# Shaping a nanobody interface against ribosomal protein bS18

A helical methionine, with a glutamate beside it and loops nearby, marks the site studied here on bS18, a small ribosomal subunit protein from Actinomycetes. The binder is a 119-residue nanobody. Every structure and every effect on binding described here comes from computation, not experiment.

Target sequence: MSPRRADRKPLKPRPNPLDQAGITYIDYKDVGLLRTFLSDRGKIRSRRVTRVTVRQQRQLARAVKNAREMALLPYAPR

Starting nanobody: QVQLQESGGGLVQAGGSLRLSCAASGYTFSKYTEGWYRQAPGKEREFVAAINPSGRKGYADSVKGRFTISRDNAKNTVYLQMNSLKPEDTAVYYCAASRLGSESDKRYWGQGTQVTVSS

Computed backbone of the complex, before any changes:
Amino acid sequence: MSPRRADRKPLKPRPNPLDQAGITYIDYKDVGLLRTFLSDRGKIRSRRVTRVTVRQQRQLARAVKNAREMALLPYAPR
Amino acid sequence: QVQLQESGGGLVQAGGSLRLSCAASGYTFSKYTEGWYRQAPGKEREFVAAINPSGRKGYADSVKGRFTISRDNAKNTVYLQMNSLKPEDTAVYYCAASRLGSESDKRYWGQGTQVTVSS
């Protein structure tokens, strides 16, 4: 007996957290928000983990770069 | 030996202006991001403004449009022009020099200068 079949559409397993929060602009000064998208080592997590769009990922990367330039976040080590 | 010395604080009426200065020595000023932070009684220190070595500026939302940061590398000095002051701007203001990186993080603080804004 087959398990539940492909005729049942898979639910979207990971909603986009920026869209869920209604965030349209990623502010480099919002260090708390930026940290949620960083690993413990301070690197920006891949899009498969962040669940954001390609455009949002570029905005996130720019915001993190700006935060590091303003000394709000350290640069990634090693 | 690194020193950061703030000046220009004081008592001012709401709507008034102050200019803070921070004179730096003991490090290569032009390589550091210079910034201002503030701490009100019973609150955590919060970011106010920063200016990086290339001259890019950043501000906390609460002060954007009212405060202007600038630096003079020839004088090893960073400034904070504070206009349209509000009672909620009352705090001790700290100058900070930061060079945060992968090998070591360096951050130095001044002693602070009191800014009090009366209504």

Residues are numbered sequentially along each chain, not by an antibody scheme. The binder's first two binding loops, CDR1 and CDR2, meet the target's helix around Glu69 and Met70, while CDR3 lies along the loop that follows. Each variant is made from the running best, initially the starting nanobody.

## 1. T33N

Thr33 in CDR1 hydrogen-bonds to the backbone of target Glu69 and rests against Met70 and Ala71. When T33N is modeled, the complex is destabilized, and no reliable pose emerges. Asparagine can also form hydrogen bonds, but probably cannot match threonine's compact pairing of a hydroxyl and a methyl group.

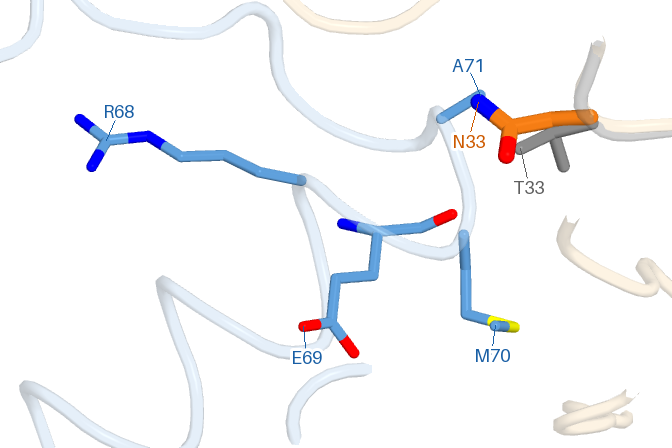
T33N overlaid on the earlier pose, with the old side chain gray, the new one orange, and target Arg68, Glu69, Met70 and Ala71 blue. Only one of the repeated predictions is pictured each time, with dashes for its possible hydrogen bonds; the text follows the consensus of the predictions, so the two can differ.

## 2. R56N

Arg56 in CDR2 forms a hydrogen bond with target Asn66 and a salt bridge with Glu69. With R56N on the binder, predicted binding falls below the running best. The new contacts are uncertain, but a short, neutral amide cannot supply the salt bridge, which may explain the loss.

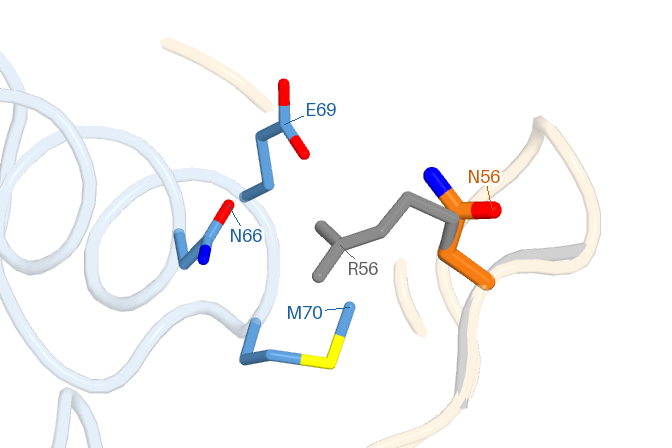
R56N overlaid on the earlier pose, near target Asn66, Glu69 and Met70.

## 3. R107L

Arg107 in CDR3 hydrogen-bonds to the backbone of target Ala71. Benchmarked against the running best, the R107L variant ranks lower for predicted binding and cannot be placed confidently. A likely reason is that leucine's side chain has no hydrogen-bond donor.

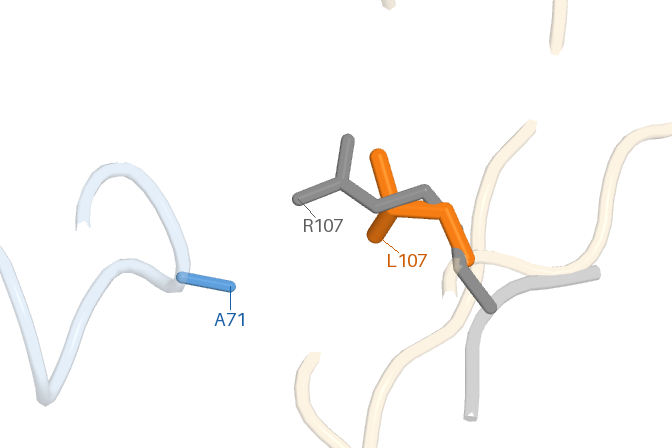
R107L overlaid on the earlier pose, beside target Ala71.

## 4. G58L

Gly58 in CDR2 only grazes target Tyr28 and Met70. The G58L variant shows reduced predicted binding, with no dependable pose. Leucine may be too bulky for the space, or the backbone may need glycine's flexibility.

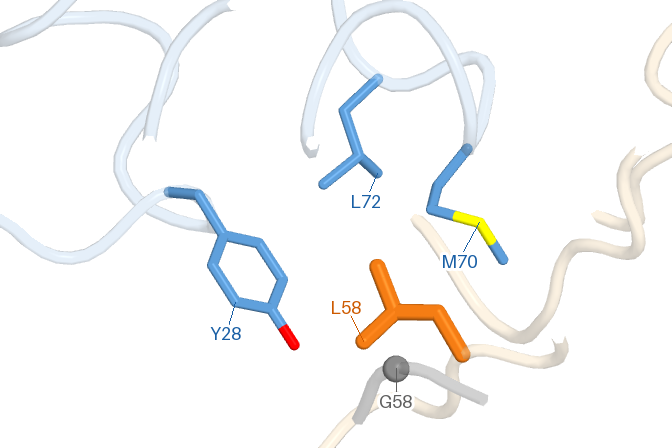
G58L with target Tyr28, Met70 and Leu72.

## 5. R107N

This replacement puts a polar amide where binder Arg107 bonds to the backbone of target Ala71. When R107N is modeled, the complex is less stable and its geometry uncertain. Since both leucine and asparagine fall short, the position seems to need a donor with long reach.

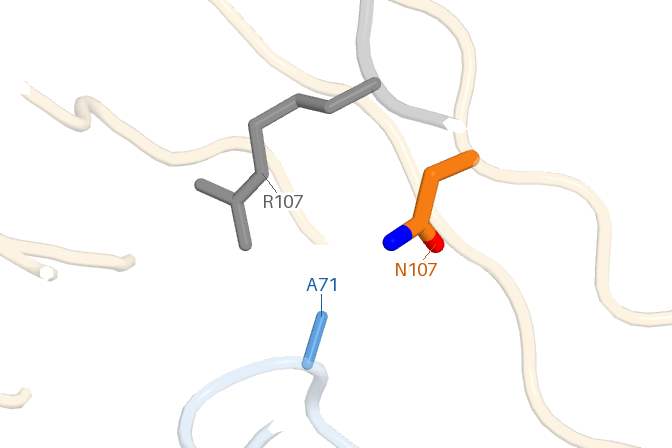
R107N beside target Ala71.

## 6. R56N and S102N

Binder Arg56 engages target Asn66 and Glu69, while Ser102 in CDR3 brushes target Ala76. With R56N and S102N on the binder, predicted binding goes down, and the pose is unresolved. R56N is already unfavorable alone, so the pair says little about S102N.

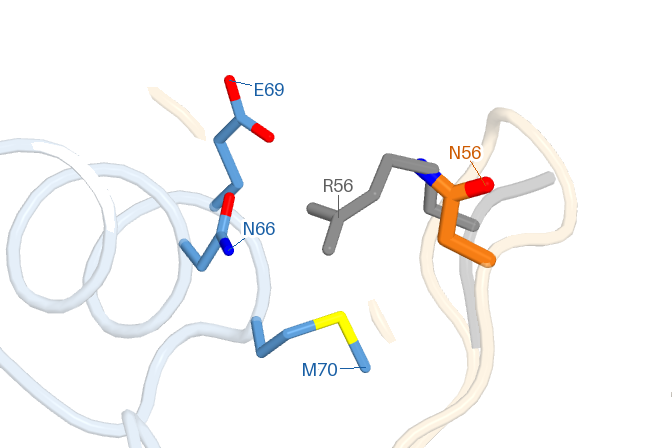
The R56N replacement with target Asn66, Glu69 and Met70.

## 7. L100I

Leu100 in CDR3 lies against target Ala71 and Pro74. Compared with the running best, the L100I variant ranks lower for computed binding and has no trustworthy pose. Isoleucine matches leucine in size but branches closer to the backbone, which might restrict the shapes CDR3 can adopt.

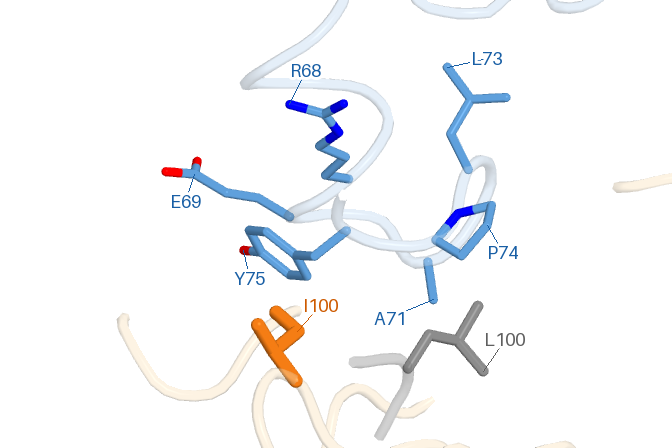
L100I overlaid on the earlier pose, among target residues including Ala71, Pro74 and Tyr75.

## 8. S102M

Binder Ser102 makes only glancing contact with target Ala76. The S102M variant shows weaker predicted binding, and its placement is unclear. Serine's marginal contact does not explain the drop, though a longer side chain could be hard to accommodate.

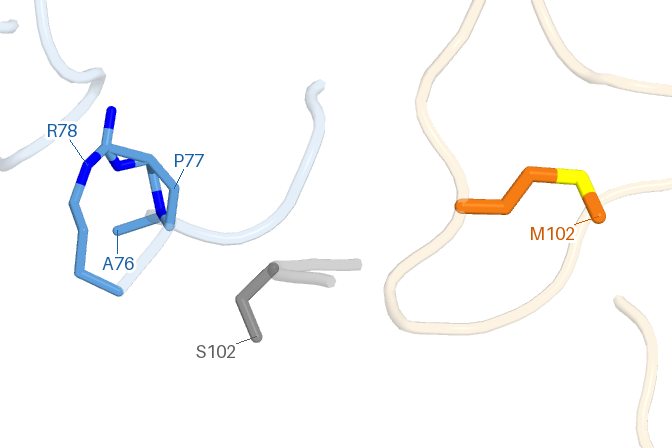
S102M overlaid on the earlier pose, near target Ala76, Pro77 and Arg78.

## 9. R56G and Y59G

In CDR2, Arg56 bonds to target Asn66 and Glu69, and Tyr59 skims target Tyr28 and Lys29. When R56G and Y59G are modeled together, the complex is destabilized, with no well-defined arrangement. The glycines remove both side chains and may loosen the loop, but their effects cannot be separated.

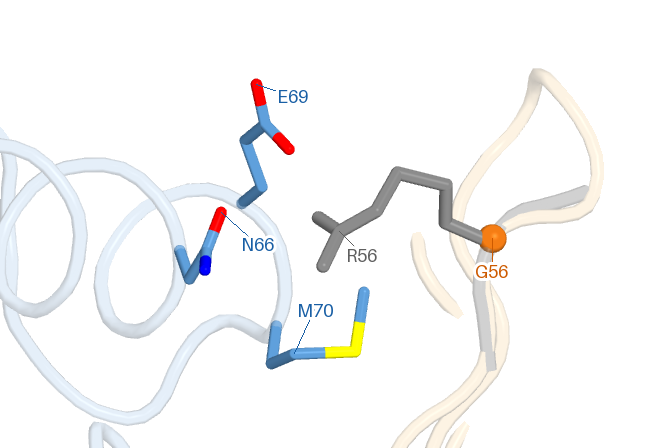
R56G overlaid on the earlier pose, near target Asn66, Glu69 and Met70.

## 10. R56S and S102W

These replacements shorten binder Arg56, the partner of target Asn66 and Glu69, and enlarge binder Ser102, which lies near target Ala76. With R56S and S102W in place, predicted binding declines, and no pose is convincing. The missing charge, the bulky indole ring or both could be responsible.

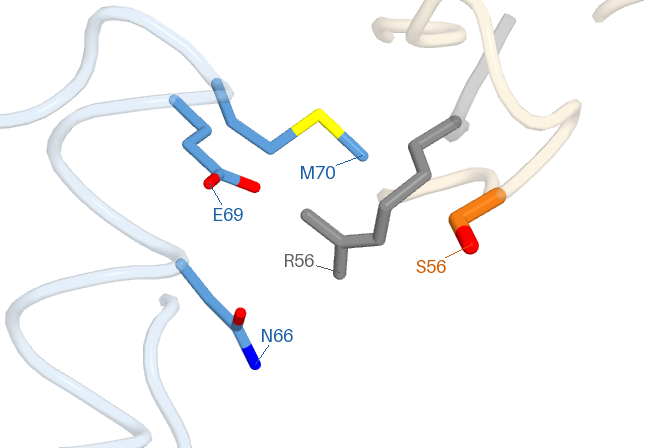
R56S with target Asn66, Glu69 and Met70.

## 11. N52P

Asn52 in CDR2 sits against target Met70. Benchmarked against the running best, the N52P variant ranks higher for predicted binding. Pro52 contacts both Glu69 and Met70 of the target, and binder Ser54 gains a hydrogen bond to that glutamate. Proline's ring plausibly suits the nonpolar methionine while holding the loop in a shape that presents Ser54. N52P is carried forward.

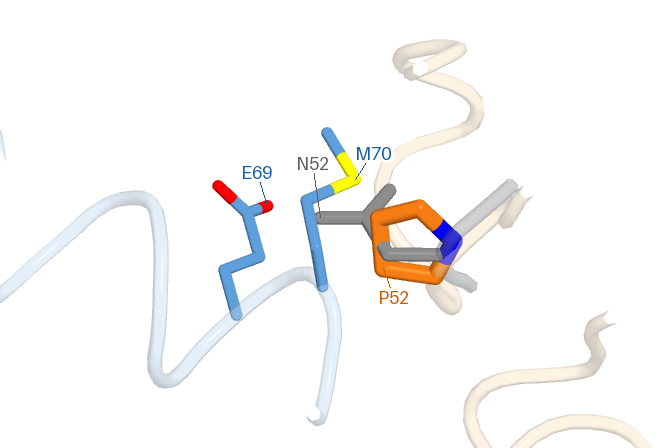
N52P with target Glu69 and Met70.

## 12. E103T

Glu103 in CDR3 has no lasting contact with the target. The E103T variant shows essentially unchanged predicted binding. Thr103 finds no steady partner either, which may be why the replacement matters little, although binder Phe47 loses its contact with target Lys29. The running best keeps Glu103.

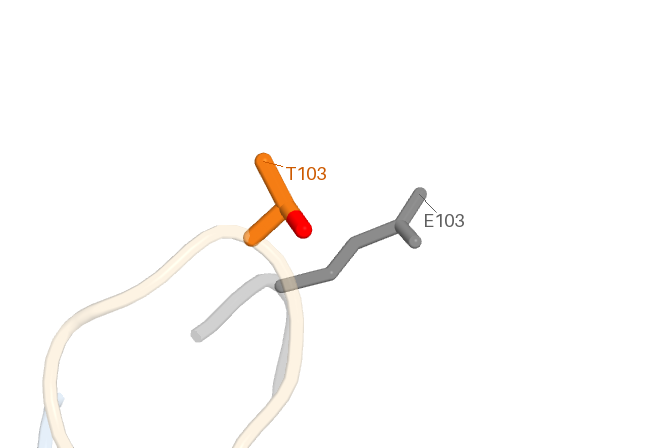
E103T, with no target residue close enough to be drawn.

## 13. R56Y and S98W

In the running best, binder Arg56 leans on target Glu69 and Met70 while keeping its hydrogen bond and salt bridge. Ser98 in CDR3 just reaches target Ala71. When R56Y and S98W are modeled, the complex is strongly destabilized and cannot be reliably positioned. Crowding by the aromatic rings may compound the loss of charge, though neither replacement is tested alone.

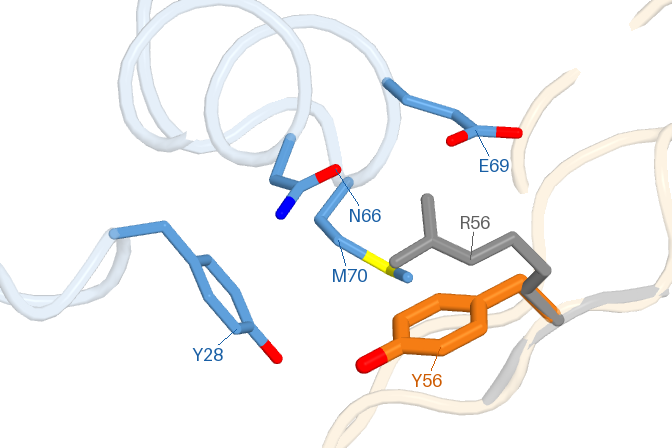
R56Y overlaid on the earlier pose, near target Tyr28, Asn66, Glu69 and Met70.

## 14. R56I

A purely nonpolar side chain replaces binder Arg56, which touches target Asn66, Glu69 and Met70. With R56I on the binder, predicted binding is down against the running best. Ile56 still rests on Met70, but the hydrogen bond and salt bridge are gone. Nonpolar contact alone apparently cannot make up for them.

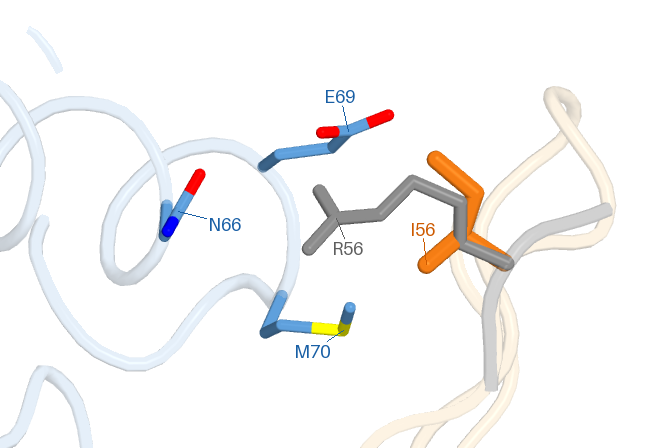
R56I with target Asn66, Glu69 and Met70.

## 15. L100A and E103T

Binder Leu100 now lies against target Glu69, Ala71 and Tyr75, while binder Glu103 has no steady partner. Set against the running best, the variant with L100A and E103T ranks higher for predicted binding.

Ala100 makes no persistent contact, but Thr103 settles against target Tyr75 and Pro77, and binder Ser102 gains a backbone-to-backbone hydrogen bond with Tyr75. Because E103T alone changes little, the gain appears to need L100A, though whether alanine would suffice is untested. Trimming the leucine may let CDR3 lie closer to the target's loop. Both replacements are carried forward.

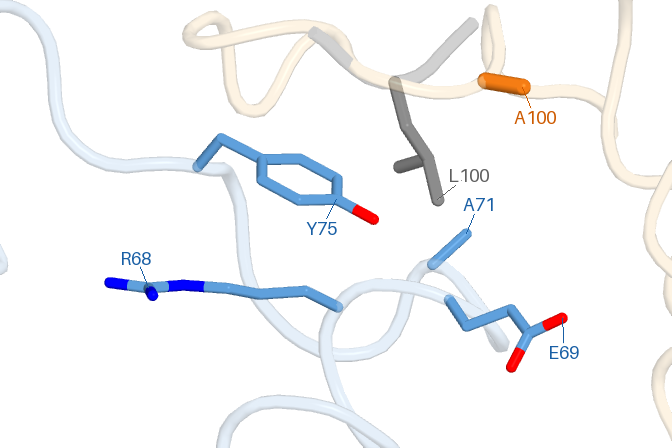
L100A with target Arg68, Glu69, Ala71 and Tyr75.

## 16. R56G and R107D

Binder Arg56 contacts target Asn66, Glu69 and Met70, and binder Arg107 bonds to the backbone of target Ala71. The variant with R56G and R107D shows greatly reduced predicted binding and no credible pose. Glycine cannot form a salt bridge, and aspartate's carboxylate cannot donate a hydrogen bond, so both anchors are probably lost.

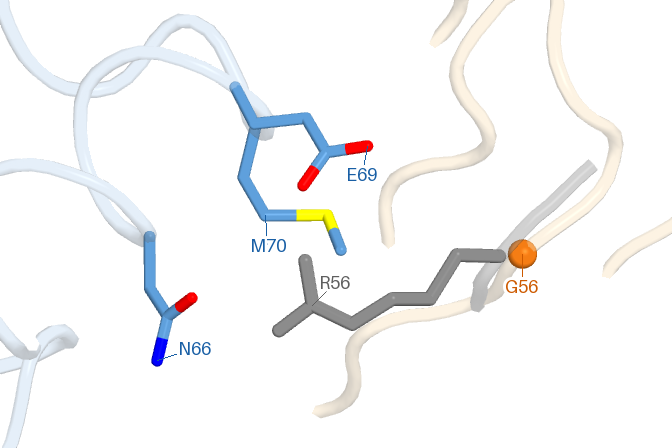
R56G overlaid on the earlier pose, beside target Asn66, Glu69 and Met70.

## 17. G101T

Gly101 in CDR3 lightly touches target Tyr75. When G101T is modeled, the complex is severely destabilized. Thr101 still grazes Tyr75, but that tyrosine loses its backbone hydrogen bond with binder Ser102 and its contact with binder Thr103. Glycine likely permits a bend that branched threonine resists, so a residue can matter by positioning its neighbors.

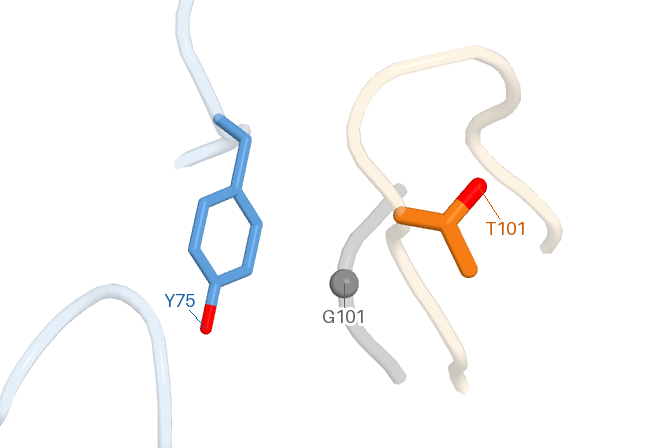
G101T beside target Tyr75.

## What this target wants from a binder

The overall best design carries N52P, L100A and E103T. It ranks far above the start for predicted binding, and its interface is modeled with moderate confidence.

Final nanobody: QVQLQESGGGLVQAGGSLRLSCAASGYTFSKYTEGWYRQAPGKEREFVAAIPPSGRKGYADSVKGRFTISRDNAKNTVYLQMNSLKPEDTAVYYCAASRAGSTSDKRYWGQGTQVTVSS

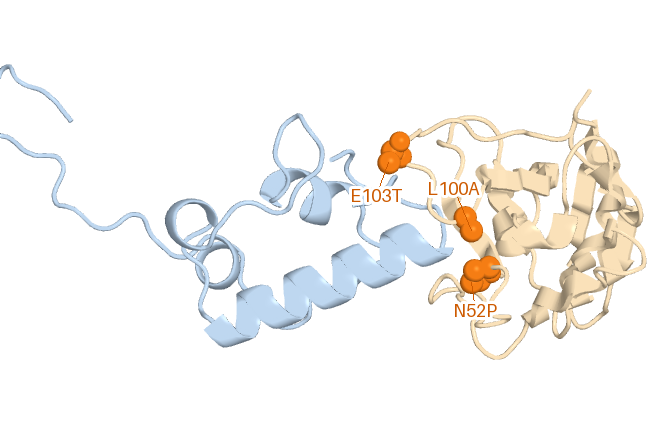
The whole final complex, with the target pale blue, the binder pale orange and the side chains that differ from the start as orange spheres.

At the target's helix, the predictions favor compact packing around Met70 together with polar partners for Glu69. Binder Thr33, Ala50 and Pro52 supply the packing, Thr33 and Ser54 add hydrogen bonds, and the long, positive Arg56 reaches both Asn66 and Glu69 of the target.

Along the target's following loop, they favor a long donor, binder Arg107, for the backbone of Ala71. They also favor small residues in CDR3, where Ala100, Gly101, Ser102 and Thr103 form a stretch that meets target Tyr75 and Pro77. In the framework, Phe47 rests on target Lys29 and Leu72, and binder Asp61 pairs with Lys29 despite lying near target Asp27. Neither framework position is varied here.

The predictions argue against replacing either of those binder arginines, putting asparagine at 33 or isoleucine at 100, and adding bulk at 58, 101 or 102.